Mutating a minibinder against a coelacanth L1 RRM domain protein

A phenylalanine on a strand of the target sat at the heart of the site, between arginine and histidine side chains on the sheet and a helix rich in leucines and basic residues. The target was the L1 transposable element RRM domain-containing protein of Latimeria chalumnae, and the binder had 77 residues, with helices 2 and 3 facing the site. All structures were modelled, so every effect on binding is a prediction, not a measurement.

Target: RDIKNIKKKKKKNLSTAEDRISTAEDQIQQLESGMWDLGKTLEAVLTKVDNLENRSCRNNIRIVGFPENVEEGNPISFLSKKIPELLGLESGMDLNIERAHRTLAPCPAPGQHPRAFVVRFLKFQTKELVLCAARSKGTIKWNESSIHFFPDLSHKLQARQQRFAGVRRRLHDKGI

Starting binder: SLRRRFRRLFRRFLRRLRRAESYEEAVEILQDFSDVYFISIFDALGDDPEDEKEFFRLRDEFVDEAIDEVVLWMASR

Each variant was made from, and compared with, the incumbent, meaning the best design so far. All mutations were in the binder.

1. Q31M/M74H. Q31, on helix 2, had rested against target R62 and hydrogen-bonded to target D152, while M74, on helix 3, grazed target L157 and Q161. The pair was predicted to destabilize the complex severely. No reliable binding geometry emerged, so new contacts could not be assigned. Losing the glutamine's polar amide was one possible cause.

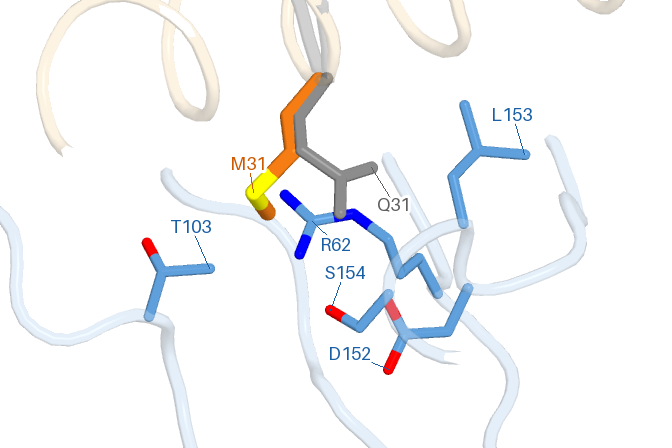
Q31M overlaid on the earlier design's pose near target R62, D152 and S154, with the old side chain gray, the new one orange and target residues blue. Throughout, dashed lines are the polar contacts of just the one model drawn; the text goes by what most predictions agree on, which may be fewer bonds.

2. E52Q/D64E. On helix 3, E52 had skimmed target G138, and D64 had formed a salt bridge with target R160. The modelled interaction got stronger, and this variant became the incumbent. E64 bridged to both target K156 and R160, whereas Q52 only brushed target G138 and T139. Glutamate's extra methylene plausibly brought both basic groups within reach, although neither mutation was tested alone.

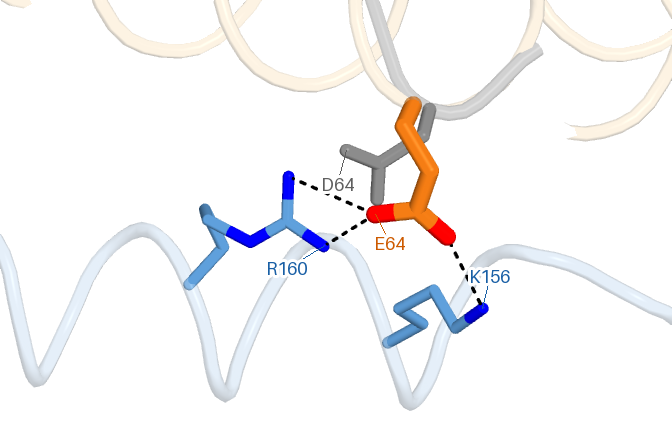
D64E with target K156 and R160.

3. F42N/D68R. F42, on helix 2, had covered target G138 and H148, and D68, on helix 3, had paired with target R160. These mutations were predicted to destabilize the complex. N42 retained H148 but lost G138, and R68 put a positive charge beside R160. Reduced coverage and charge repulsion could both have contributed.

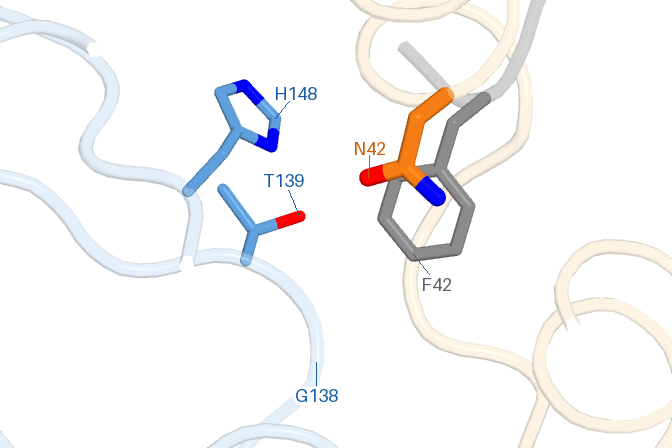
F42N with target G138, T139 and H148.

4. Q31G/D47S. In the incumbent, Q31 hydrogen-bonded to target R62 and lay against it and target L153; the loop residue D47 hydrogen-bonded to target T139. The modelled interaction became much weaker. G31 hardly reached R62, and S47 made no lasting contact. The lost hydrogen bonds probably mattered, and glycine may also have loosened helix 2.

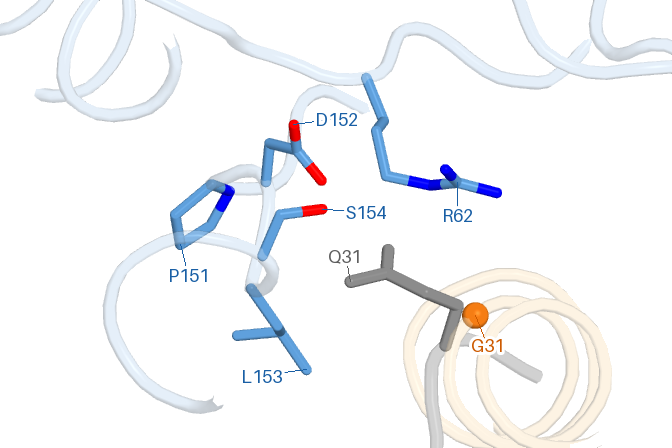
Q31G with target R62, D152, L153 and S154.

5. I39A/M74E. I39, on helix 2, had sat against target V64, H148 and F150, and M74 now leaned on target L157 and Q161. The variant was predicted to stabilize the complex, and both mutations were carried forward. A39 touched only H148, and E74 barely met Q161. Elsewhere, binder Y23 gained a hydrogen bond to Q161, and binder Q31 exchanged its hydrogen bond to target R62 for one to target S154. The mutated residues' own contacts did not explain the gain; helix 2 may have settled differently.

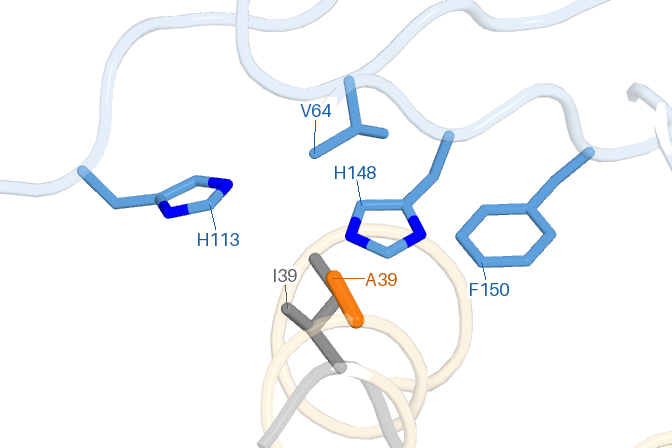
I39A with target V64, H113, H148 and F150.

6. R59K/E74K. R59, on helix 3, had lain on target F150, close to the like charge of target R135, while E74 grazed target Q161. The modelled interaction was essentially unchanged, and the incumbent stayed. K59 kept the F150 contact without the close approach to R135, and K74 remained peripheral. Charge at position 74 seemed to matter little, unless the two effects cancelled.

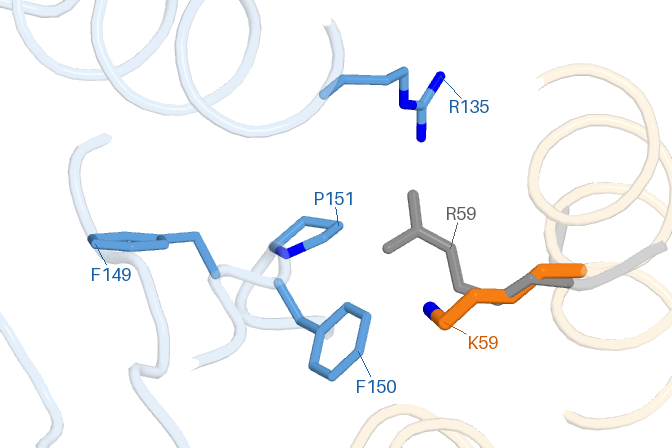
R59K with target R135, F149, F150 and P151.

7. S34Y/V36T. On helix 2, S34 had lightly touched target F150 and L153, and V36 had brushed target H113. A large destabilization of the complex was predicted. Y34 pressed against target R62, F150 and L153, while T36 still only skimmed H113. Binder Q31 lost its hydrogen bonds to target D152 and S154, suggesting that the bulky ring had disturbed its polar neighbour.

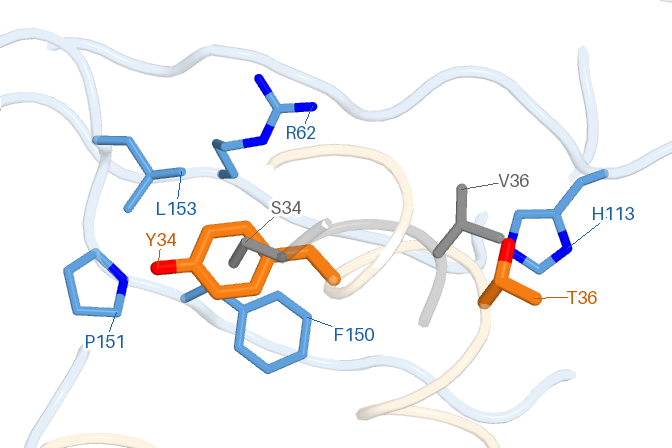
S34Y and V36T with target R62, H113, F150 and L153.

8. Y23W/D35E. Y23, on helix 2, had rested on target L157 and Q161, hydrogen-bonding to the latter. D35, on the same helix, had contacted target V64 and formed a salt bridge with target R62. The modelled interaction weakened. W23 kept the packing without the hydrogen bond; E35 kept the salt bridge and also reached target F150. Either larger side chain might have fitted less well.

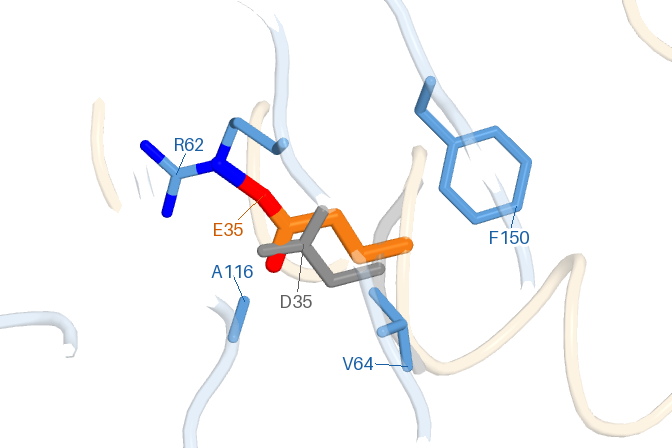
D35E with target R62, V64, A116 and F150.

9. D35F/D47E. D35 had paired with target R62, and D47 had hydrogen-bonded to target T139. This combination was predicted to destabilize the complex. F35 lay across target R62, V64 and F150, and E47 scarcely touched T139. Binder E28 took up a salt bridge with R62, while binder F38 lost contact with F150. The new arrangement apparently did not repay the loss of the aspartates' polar contacts.

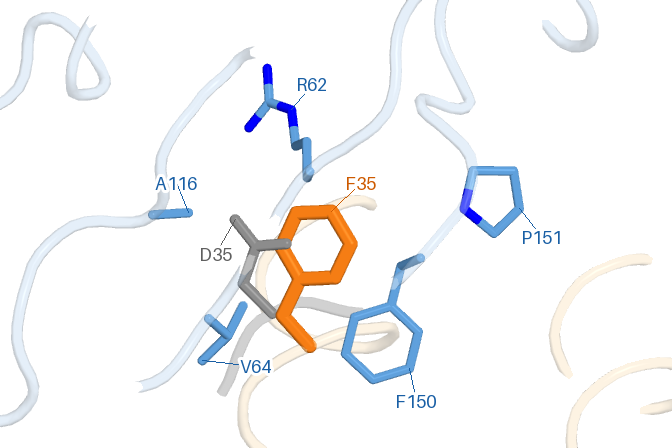
D35F with target R62, V64, F150 and P151.

10. D35A/D43L. D35 had supplied the acid facing target R62, and D43, further along helix 2, had hydrogen-bonded to target S146 and H148. Again the modelled interaction got weaker. A35 touched only target F150, L43 merely rested on S146, and binder D47 lost its hydrogen bond to target T139. Binder E28 once more paired with R62, but nonpolar side chains seemed poor substitutes along this polar stretch.

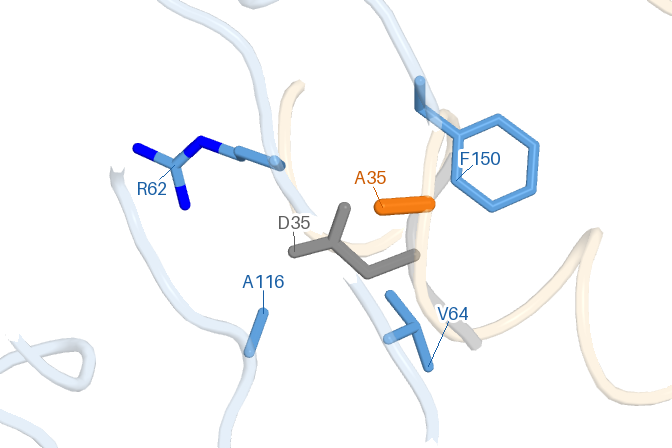
D35A with target R62, V64, A116 and F150.

11. Y23F/F56V. Y23 had packed against target L157 and hydrogen-bonded to target Q161; F56, on helix 3, had leaned on target R135. Predicted stability stayed about level, and neither mutation was kept. F23 preserved the packing, V56 had no persistent contact, and binder D60 lost its salt bridge to R135. The tyrosine hydroxyl and the ring at 56 thus appeared dispensable.

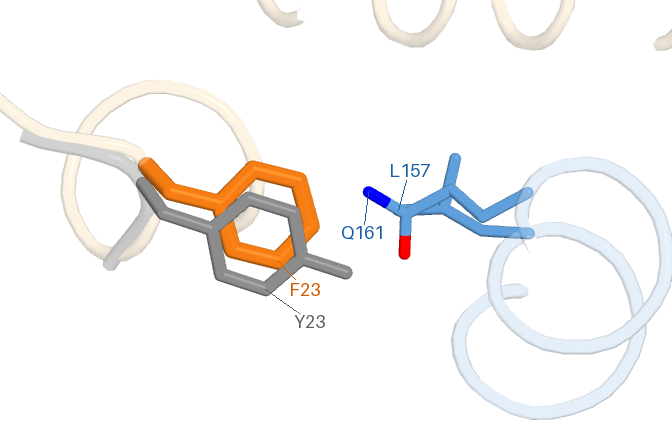
Y23F with target L157 and Q161.

12. F56Q/I67V. F56 had lain against target R135, and I67, on helix 3, had nestled among target K156, L157 and R160. The modelled interaction strengthened, making this variant the incumbent. Q56 and V67 kept the same partners. Binder V27 gained contact with L157, V63 with K156, and Q31 with target L153. The smaller valine may have let the helices sit closer, though its effect could not be separated from that of Q56.

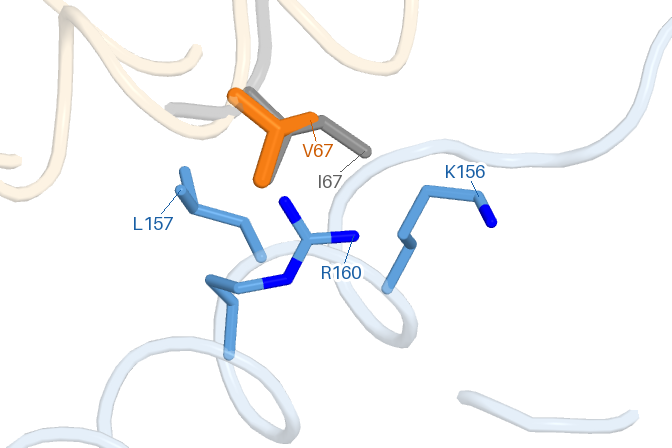
I67V with target K156, L157 and R160.

13. S34V/V36Y. S34 had just reached target F150 and L153, as V36 had target H113. The mutations were predicted to destabilize the complex. V34 settled on F150 and Y36 on H113, but binder Q31 lost a hydrogen bond to the L153 backbone. As in variant 7, added bulk here coincided with lost hydrogen bonding at Q31, hinting at crowding.

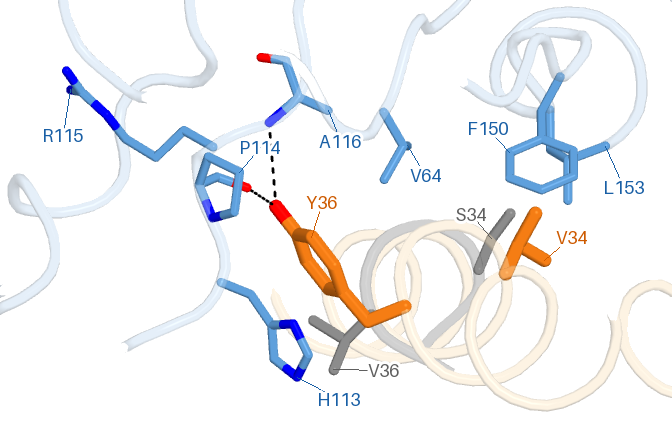
V36Y and S34V with target H113, P114, F150 and L153.

14. R12E/D35E. R12, on helix 1, had made no sustained contact with the target, while D35 paired with target R62. A weaker modelled interaction resulted. E12 stayed clear of the target, and E35 kept the salt bridge and added target F150. However, binder V27 came off target L157 and binder Q31 off target L153, suggesting that the longer acid had shifted helix 2.

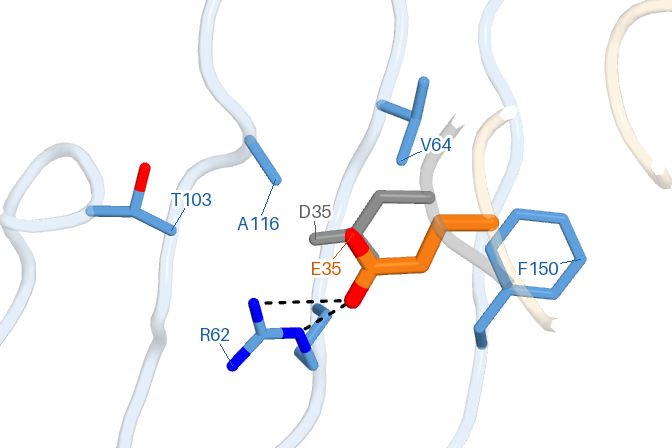
D35E with target R62, V64, T103 and F150.

15. D35E/Y37K. D35 had contacted target R62 and V64; Y37, also on helix 2, had no regular target partner. This pair was predicted to destabilize the complex. K37 likewise found no partner, E35 again reached target F150, and the same binder V27 and Q31 contacts disappeared. The repeated pattern implicated D35E, although it was never tried alone.

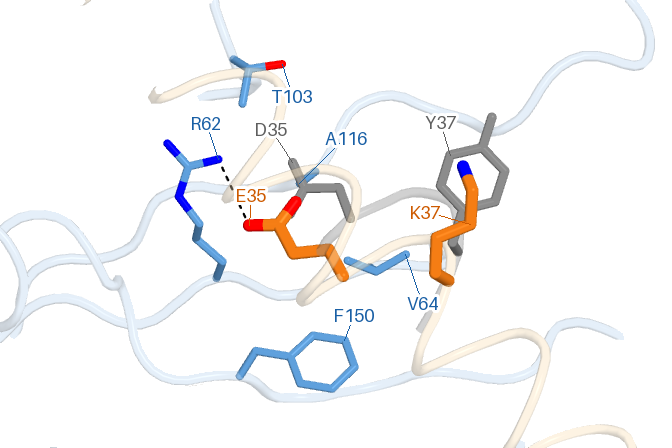
D35E and Y37K with target R62, V64, A116 and F150.

Variant 12 was the overall best, carrying I39A/E52Q/F56Q/D64E/I67V/M74E. Its modelled interaction was far stronger than the starting design's, and its interface was predicted with confidence.

Final binder: SLRRRFRRLFRRFLRRLRRAESYEEAVEILQDFSDVYFASIFDALGDDPEDQKEFQRLRDEFVEEAVDEVVLWEASR

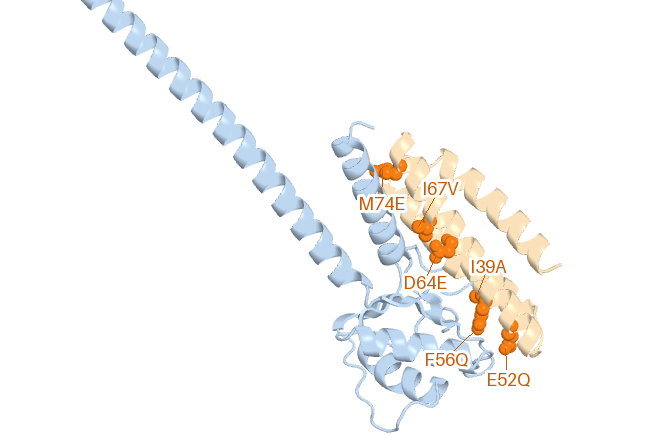
The final complex, with the target pale blue, the binder pale orange and side chains differing from the start as orange spheres.

Against the target's helix, the predictions favored acids at binder positions 64 and 68, with glutamate at 64 spanning target K156 and R160. Beside them, binder V27, L30, V63, V67, V70, V71 and A75 gave compact nonpolar cover to target L153, L157 and F164. Tyrosine or phenylalanine at binder 23 suited target L157 and Q161.

Against the strands and loops, the predictions favored glutamine at binder 31 and a short acid at 35 for target R62, along with aspartates at 43 and 47 for target S146, H148 and T139. Binder F38 and F42 covered target F150 and H148, and small residues sufficed at 34 and 39. Positions 56, 59 and 74 appeared more tolerant.

Because mutations came in pairs, the cautions are inferences. The predictions argued against replacing binder Q31 or D35, adding bulk at 34 and 36, or placing a positive charge beside target R160. Extra packing was repeatedly predicted to be a poor trade when neighbouring hydrogen bonds were lost.